User: What chemical problem does this site on a DinB family protein from a Chloroflexota bacterium pose for a 68-residue minibinder?

Target: MTGKDLLNMQLAGSFNMLRDRLETVSDREWTTRNIPSTSLLGFTFWHGARIIDWGIHCAIRGVPEIADRPEWRRLRADELAYGAGITSEEADEVARSVSREDVAGYLDAIKEPALRWLGDRTDADLDHVPDLEGHQRVKPRYLTPAVWEEVSDLAGRPAWQILARPCVSHIRVHAGEIDILLQSLRQ

Starting binder: MTLEEAFELFEKAKDELIKQGVIDPNSDADIQAYYDHHVYLMSLPDFGKFTVDDVVSKYKRHVELSNQ

Predicted complex (target, then binder):
């Protein structure tokens, strides 16, 4: 087993953690807030899917995200990025306008190309330092201070570190957040 | 640090944690928890300076906190 093989297993785990939890969430729970200052579950699932798509396709590879396809226009990637630098009102509107089924389909659409791409890499391929800042120029929103400051510390890092943070470690934080929110809603 | 070097670091630390009885090599849950934690460590800006002893110490602390 190589370091890439392990990262591939962990990336598959990110998809499974979101997808398995998403299957348990009702439409009512998707937009219900029990704790006044927290995100709606619909936003958190959308953000998790968006950050994986951004991290692999935009940040590392410099190719169009799955969200750029016409069938995913309602994800509003151009206007909202991956959820950085948006207002609470904008985040709540994501949960109201993007369904559980939309996020499930979007996750499924990201998963196969992402895991195939990573599966075809070697450890040496992942030592490459992508032009992270240059790749953000595809969307003006990505280079606004509020969005860029969330990820600018990834500049100069190899692809394996960029993969490890937004696409793996960050998703585990959101899985834990989802579990706490669901526990609150279900008592 | 290269990804190959990072993986070798984690495998050496895993072997030491097994020797100390922190990780049961026959427990899929123990192995998975270890791999989840080292991806978190890989995300840290100072990861390139970590030794085997650093990884071992950080994982033991993580396990202690998880059991409280």
């Amino acid at each position: 087993m190589t370091g890439k093989d392990l990262l591939n297993m962990q990336l598959a785990g990110s998809f499974n953690m979101l997808r398995d939890r998403l299957e348990t969430v009702s439409d009512r729970e998707w937009t219900t807030r029990n704790i006044p200052s927290t995100s709606l579950l619909g936003f958190t699932f959308w953000h998790g899917a968006r950050i994986i798509d951004w991290g692999i396709h935009c940040a590392i590879r410099g190719v169009p995200e799955i969200a750029d396809r016409p069938e995913w226009r309602r994800l509003r990637a151009d206007e909202l990025a991956y959820g950085a630098g948006i207002t609470s009102e904008e985040a709540d509107e994501v949960a109201r306008s993007v369904s559980r089924e939309d996020v499930a389909g979007y996750l499924d659409a990201i998963k196969e190309p992402a895991l195939r791409w990573l599966g075809d890499r070697t450890d040496a391929d992942l030592d490459h330092v992508p032009d992270l800042e240059g790749h953000q120029r595809v969307k003006p929103r990505y280079l606004t201070p509020a969005v860029w400051e969330e990820v600018s510390d990834l500049a100069g890092r190899p692809a394996w570190q960029i993969l490890a943070r937004p696409c793996v470690s960050h998703i585990r934080v959101h899985a834990g957040e989802i579990d706490i929110l669901l526990q609150s809603l279900r008592q | 640090m290269t990804l190959e070097e990072a993986f070798e670091l984690f495998e050496k630390a895993k072997d030491e944690l097994i020797k100390q009885g922190v990780i049961d090599p026959n427990s899929d849950a123990d192995i998975q928890a270890y791999y989840d934690h080292h991806v978190y460590l890989m995300s840290l800006p100072d990861f390139g300076k970590f030794t085997v002893d650093d990884v071992v110490s950080k994982y033991k602390r993580h396990v202690e906190l998880s059991n409280q």

Reply: The site is mostly helical and mixes hydrophobic side chains with charged and polar ones. A binder has to cover the greasy surface without burying charges unpaired. All structures and binding effects here are computed, not measured. Each mutant is compared with the template, the best design so far.

User: What does F47D do in the binder's loop?

Reply: It performs about like the template in silico and is not kept. Phe47 rests against the target's Trp160, whereas aspartate finds no lasting partner. The binder's Ala6 now meets Trp160, which may partly compensate.

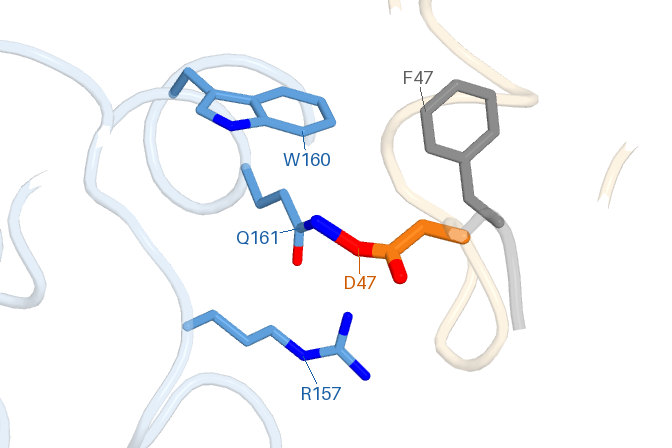
F47D with the target's Arg157, Trp160 and Gln161; old side chains are gray, new ones orange and target residues blue. Each close-up shows one of several predicted models, with close polar atoms joined by dashes; the discussion ignores those that don't recur across predictions.

User: What about L3S, V39M and S43N together?

Reply: This mutant is predicted to bind far more weakly and is dropped. In the template, Leu3 of helix 1 nestles among the target's Leu7, Leu126 and Trp160. On helix 2, Val39 meets the target's Ala164 and Val168, and Ser43 makes a backbone hydrogen bond with its Arg157. The mutant cannot be placed reliably, so its contacts are unknown. Disrupted hydrophobic packing is plausible, but no single change can be blamed.

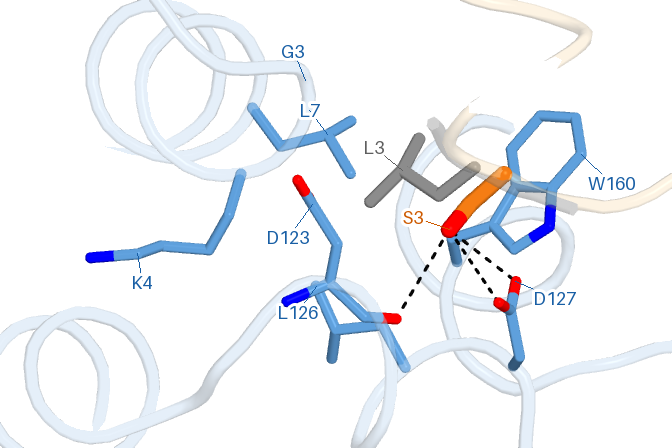
L3S amid target residues including Leu7, Leu126 and Trp160.

User: And H38L, L44Q and P45D?

Reply: The mutant is roughly level by the score, so the template stays. In the binder's loop, Asp45 forms salt bridges with the target's Arg157 and Arg165 but also approaches its Asp153, where repulsion may offset the gain. Binder position 38 loosens its contact with the target's Leu6, and position 44 remains peripheral.

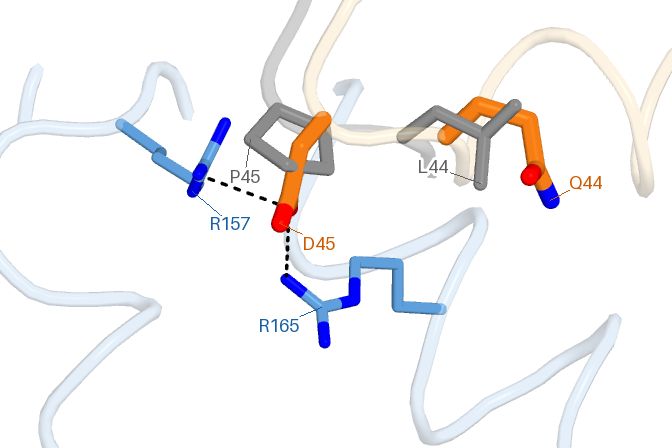
P45D and L44Q with the target's Arg157 and Arg165.

User: What happens with H38L alone?

Reply: It outperforms the template in silico and replaces it. His38, on helix 2, lies against the target's Leu6, while leucine makes no consistent contact, so the contacts do not explain the gain. Leucine's greater preference for helices may help.

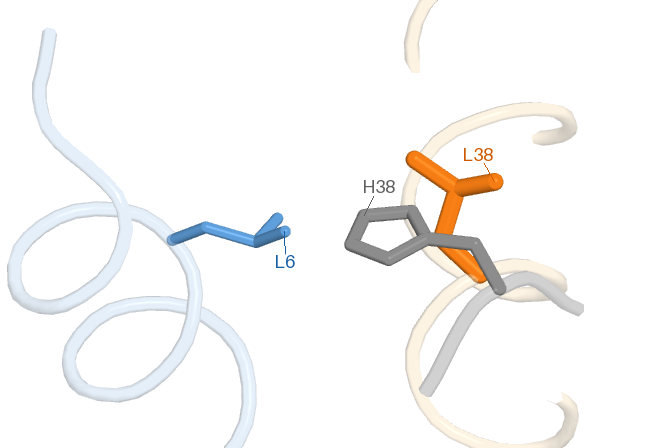
H38L beside the target's Leu6.

User: How does Q32M fare, also on helix 2?

Reply: Predicted binding is essentially unchanged, and Gln32 stays. The glutamine only grazes the target's Gln10, whereas methionine settles against its Met9. An extra hydrophobic contact need not bring a benefit.

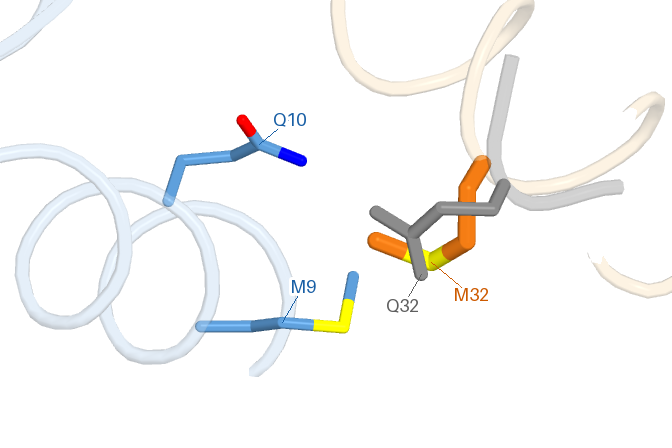
Q32M with the target's Met9 and Gln10.

User: What comes of M1F, L3I and Y35V?

Reply: This is expected to be a much weaker binder and is discarded. Ile3 still reaches the target's Trp160 but loses leucine's packing with its Lys4, Leu7 and Leu126. Val35 keeps the target's Leu6 and trades its Met1 for Gln10, while the binder's Phe1 leans on Trp160. Isoleucine branches nearer the backbone than leucine and may fit poorly here, though the three effects cannot be separated.

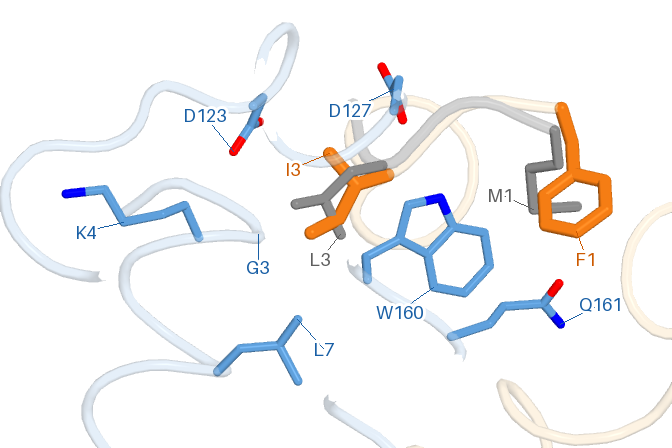
L3I and M1F with target residues including Lys4, Leu7 and Trp160.

User: What about A13S, K14Q and D36S?

Reply: The mutant is predicted to bind more tightly and becomes the template. Positions 13 and 14, on helix 1, have no stable target contact before or after. Ser36 gives up aspartate's hydrogen bond to the target's Gln10, while the binder's Val39 gains packing with the target's Leu6 and Leu7, and Ser43 with its Ala164. Helix 2 may sit more snugly, but the credit belongs to the set.

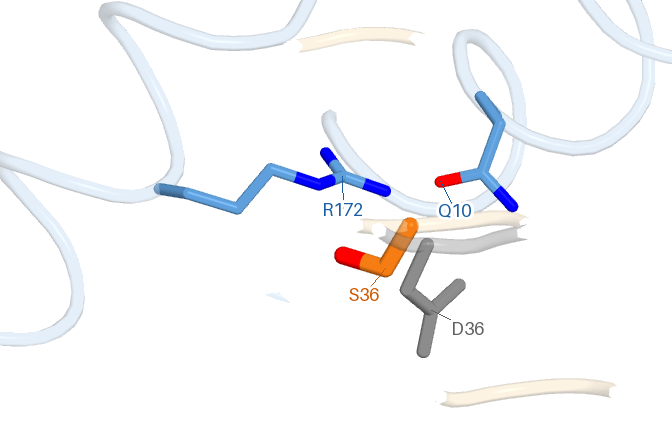
D36S with the target's Gln10 and Arg172.

User: How does F10L on helix 1 compare?

Reply: It is about equal by the score and is not adopted. Phe10 only brushes the target's Leu6 in this template, so leucine probably sacrifices little by losing that touch.

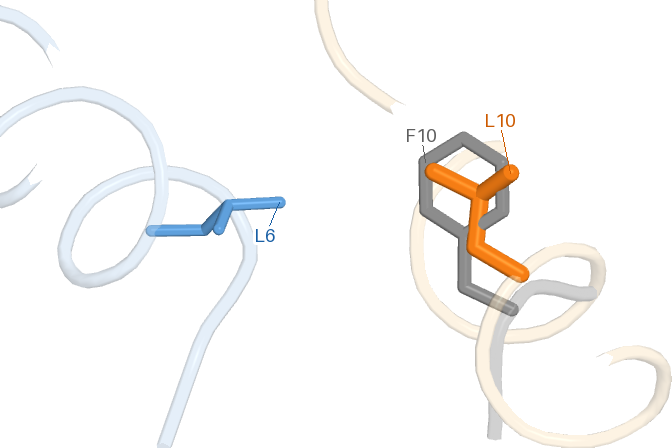
F10L near the target's Leu6.

User: And F7I, one helical turn away?

Reply: Binding is predicted to be much the same, so Phe7 remains. Its ring spans the target's Met1, Thr2, Gly3 and Leu6, of which isoleucine keeps Thr2 and Gly3. Full coverage by the ring appears dispensable.

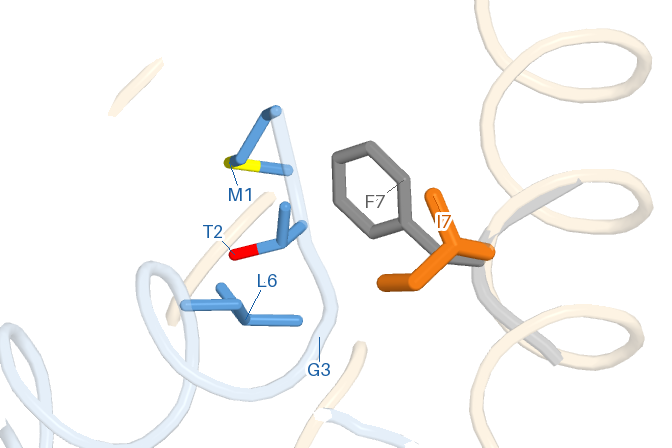
F7I with the target's Met1, Thr2, Gly3 and Leu6.

User: What do L3Y, F7K and V39H do?

Reply: Together they underperform in silico and are rejected. Tyr3 retains much of leucine's packing, and Lys7 swaps the ring's contacts for a salt bridge with the target's Asp123. His39 leaves the target's Leu6, Leu7, Ala164 and Val168 for its Ser169 and Arg172, hydrogen bonding to the serine. The binder's Met42 and Ser43 also lose backbone hydrogen bonds. The new polar contacts seem not to repay these losses.

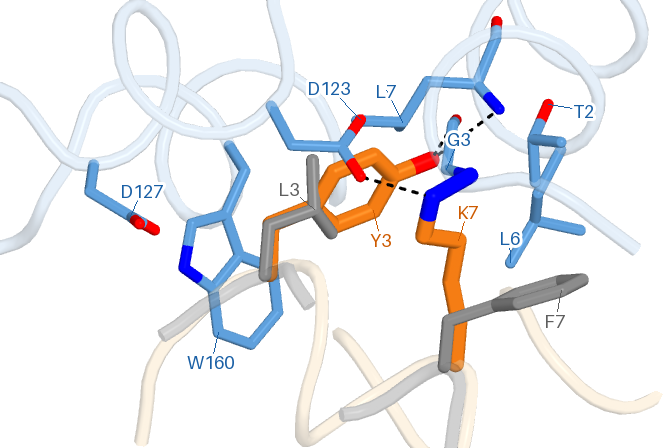
L3Y and F7K with target residues including Leu7, Asp123 and Trp160.

User: What about F7V?

Reply: It roughly matches the template in silico and is not carried forward. Valine merely skims the target's first residues, which phenylalanine covers, again suggesting that this position tolerates a smaller hydrophobic side chain.

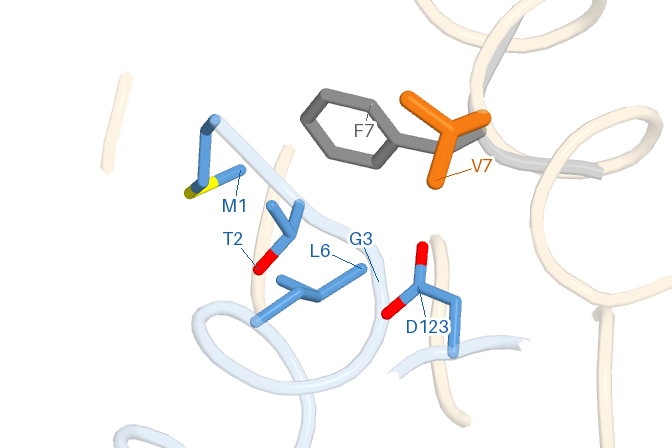
F7V with the target's Met1, Thr2, Gly3, Leu6 and Asp123.

User: How do M1I, M42Q and L44P fare?

Reply: The mutant is inferior by the score, so the template stands. Met42, on helix 2, lies against the target's Leu7 and Trp160, whereas glutamine meets its Ala164 and hydrogen bonds to its Gln10. Binder positions 42 and 44 both lose backbone hydrogen bonds to the target's Gln161, and the binder's Val39 sheds hydrophobic contacts. Ile1 gains a hold on the target's Trp160, apparently too little to compensate, though no change is tested alone.

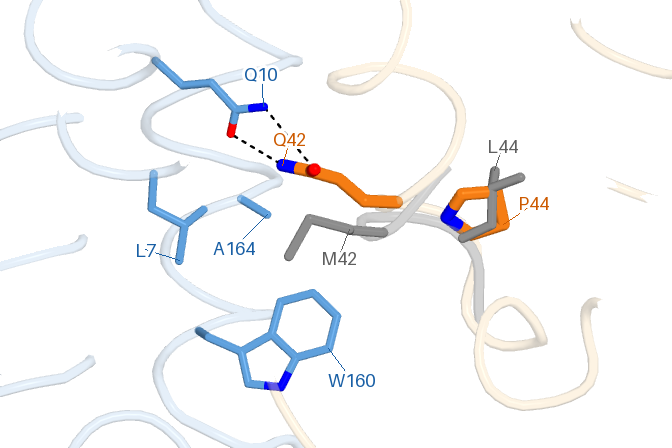
M42Q and L44P with the target's Leu7, Gln10, Trp160 and Ala164.

User: How does F47T compare?

Reply: It is on a par with the template in silico, and Phe47 stays. Threonine only grazes the target's Trp160, where the ring rests, while the binder's Pro45 gains contact with the target's Arg157. As with aspartate, losing this ring seems to cost little.

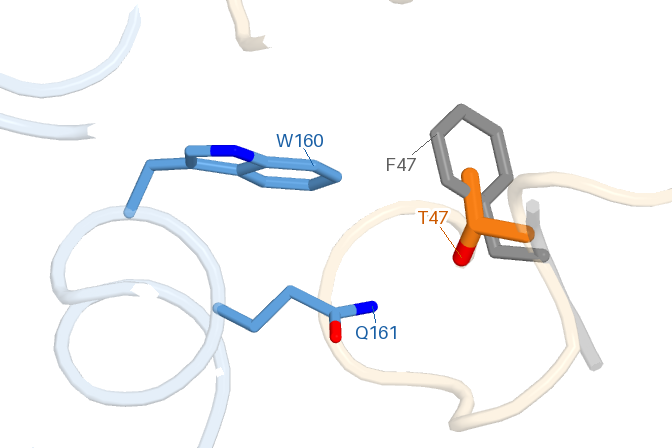
F47T with the target's Trp160 and Gln161.

User: What does L38F do?

Reply: It is superior by the score and becomes the template. Leu38 by now rests on the target's Leu6, which phenylalanine hardly reaches, so direct contact does not explain the result. The binder's Phe10 gains packing with the target's Met1. Perhaps both leucine and phenylalanine improve on histidine by shaping the binder's own packing.

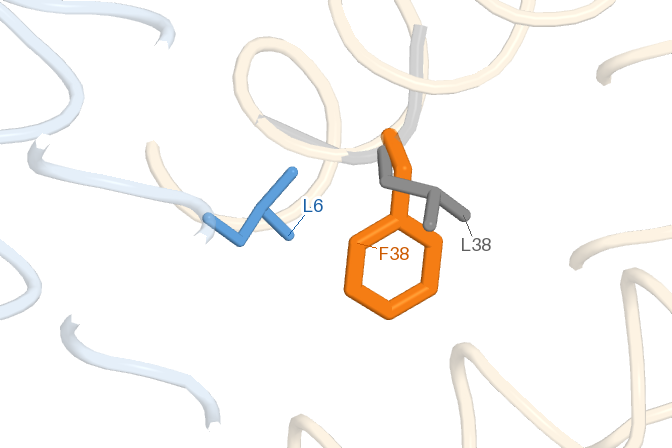
L38F beside the target's Leu6.

User: And P45W in the loop?

Reply: No real shift in binding is predicted, and proline stays. Pro45 just skims the target's Arg157, and tryptophan adds only a glancing touch of its Gln161, so the extra bulk probably goes unused.

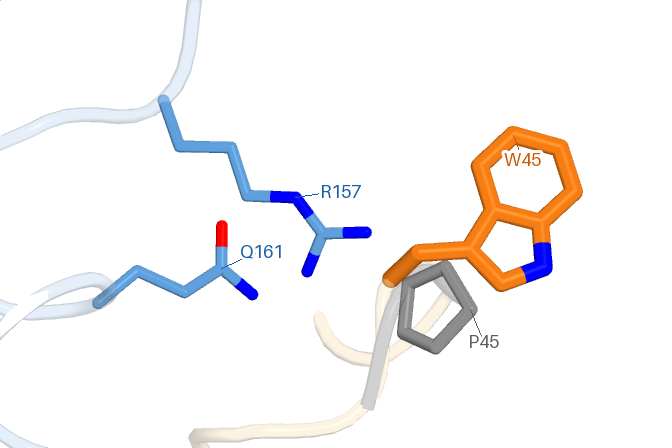
P45W with the target's Arg157 and Gln161.

User: What about S36D, which restores the starting residue?

Reply: It ties with the template by the score, near enough, and Ser36 is retained. Serine now hydrogen bonds to the target's Arg172, whereas aspartate forms a salt bridge with it and a hydrogen bond to the target's Gln10. The similar outcome suggests that serine alone may not account for the earlier gain from A13S, K14Q and D36S.

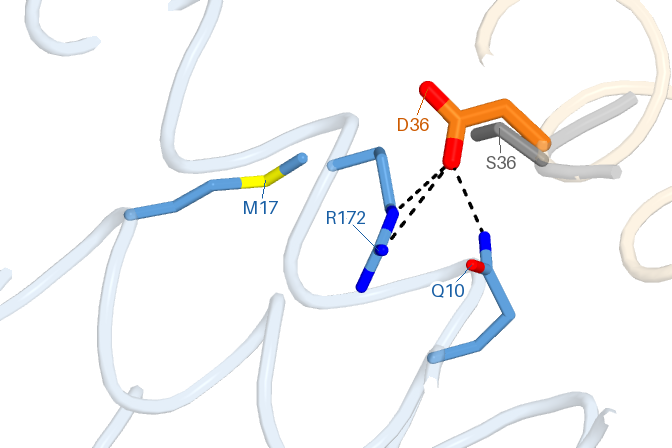
S36D with the target's Gln10, Met17 and Arg172.

User: And S36E?

Reply: It is expected to be a comparable binder and is not adopted. Glutamate lies along the target's Arg172 and replaces serine's hydrogen bond with a salt bridge. For either acid, the cost of stripping water from the charges may cancel the attraction.

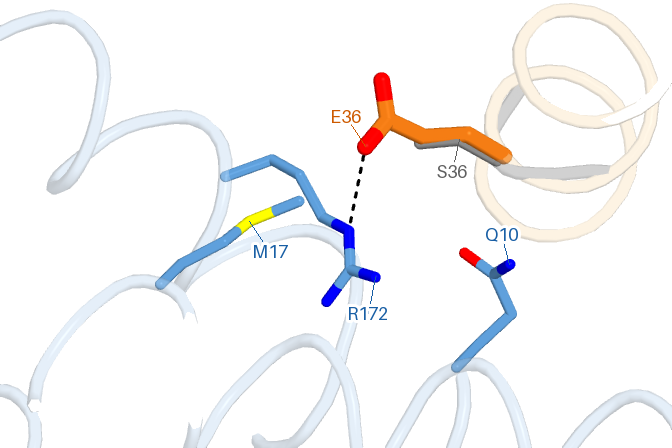
S36E with the target's Gln10, Met17 and Arg172.

User: Which design is best overall?

Reply: It is the L38F mutant, which differs from the start by A13S, K14Q, D36S and H38F. It far outperforms the starting binder in silico, and its interface is predicted with confidence.

Final binder: MTLEEAFELFEKSQDELIKQGVIDPNSDADIQAYYSHFVYLMSLPDFGKFTVDDVVSKYKRHVELSNQ

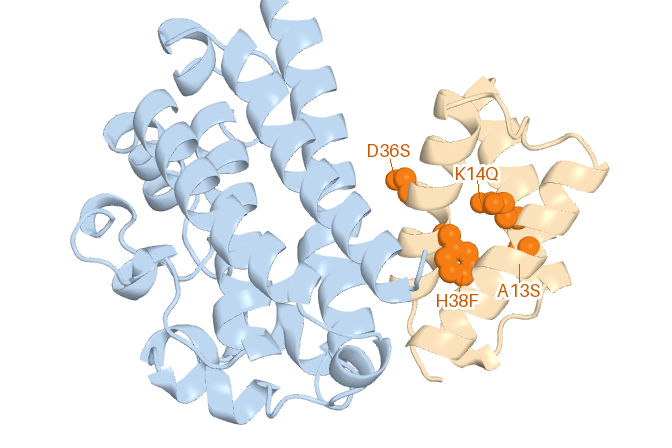
The final complex, with the target pale blue, the binder pale orange and side chains that differ from the start as orange spheres.

User: What does this target want from a binder?

Reply: The predictions favor a hydrophobic core of binder residues Leu3, Val39 and Met42 around the target's Leu7, extending to its Leu126, Trp160, Ala164 and Val168. The binder's Phe7, Phe10 and Tyr35 cover the target's Met1 and Leu6, and the backbone at binder positions 42 and 44 hydrogen bonds to the target's Gln161. Binder position 38 does best with phenylalanine, then leucine, despite little direct contact.

Smaller hydrophobic side chains are tolerated at binder positions 7 and 10, serine or an acid at 36, and polar residues at 47, while added salt bridges bring no clear predicted gain. The predictions disfavor replacing Leu3, shrinking Tyr35, enlarging Val39, making Met42 polar or putting proline at 44, though each of these warnings rests on mutants with several changes.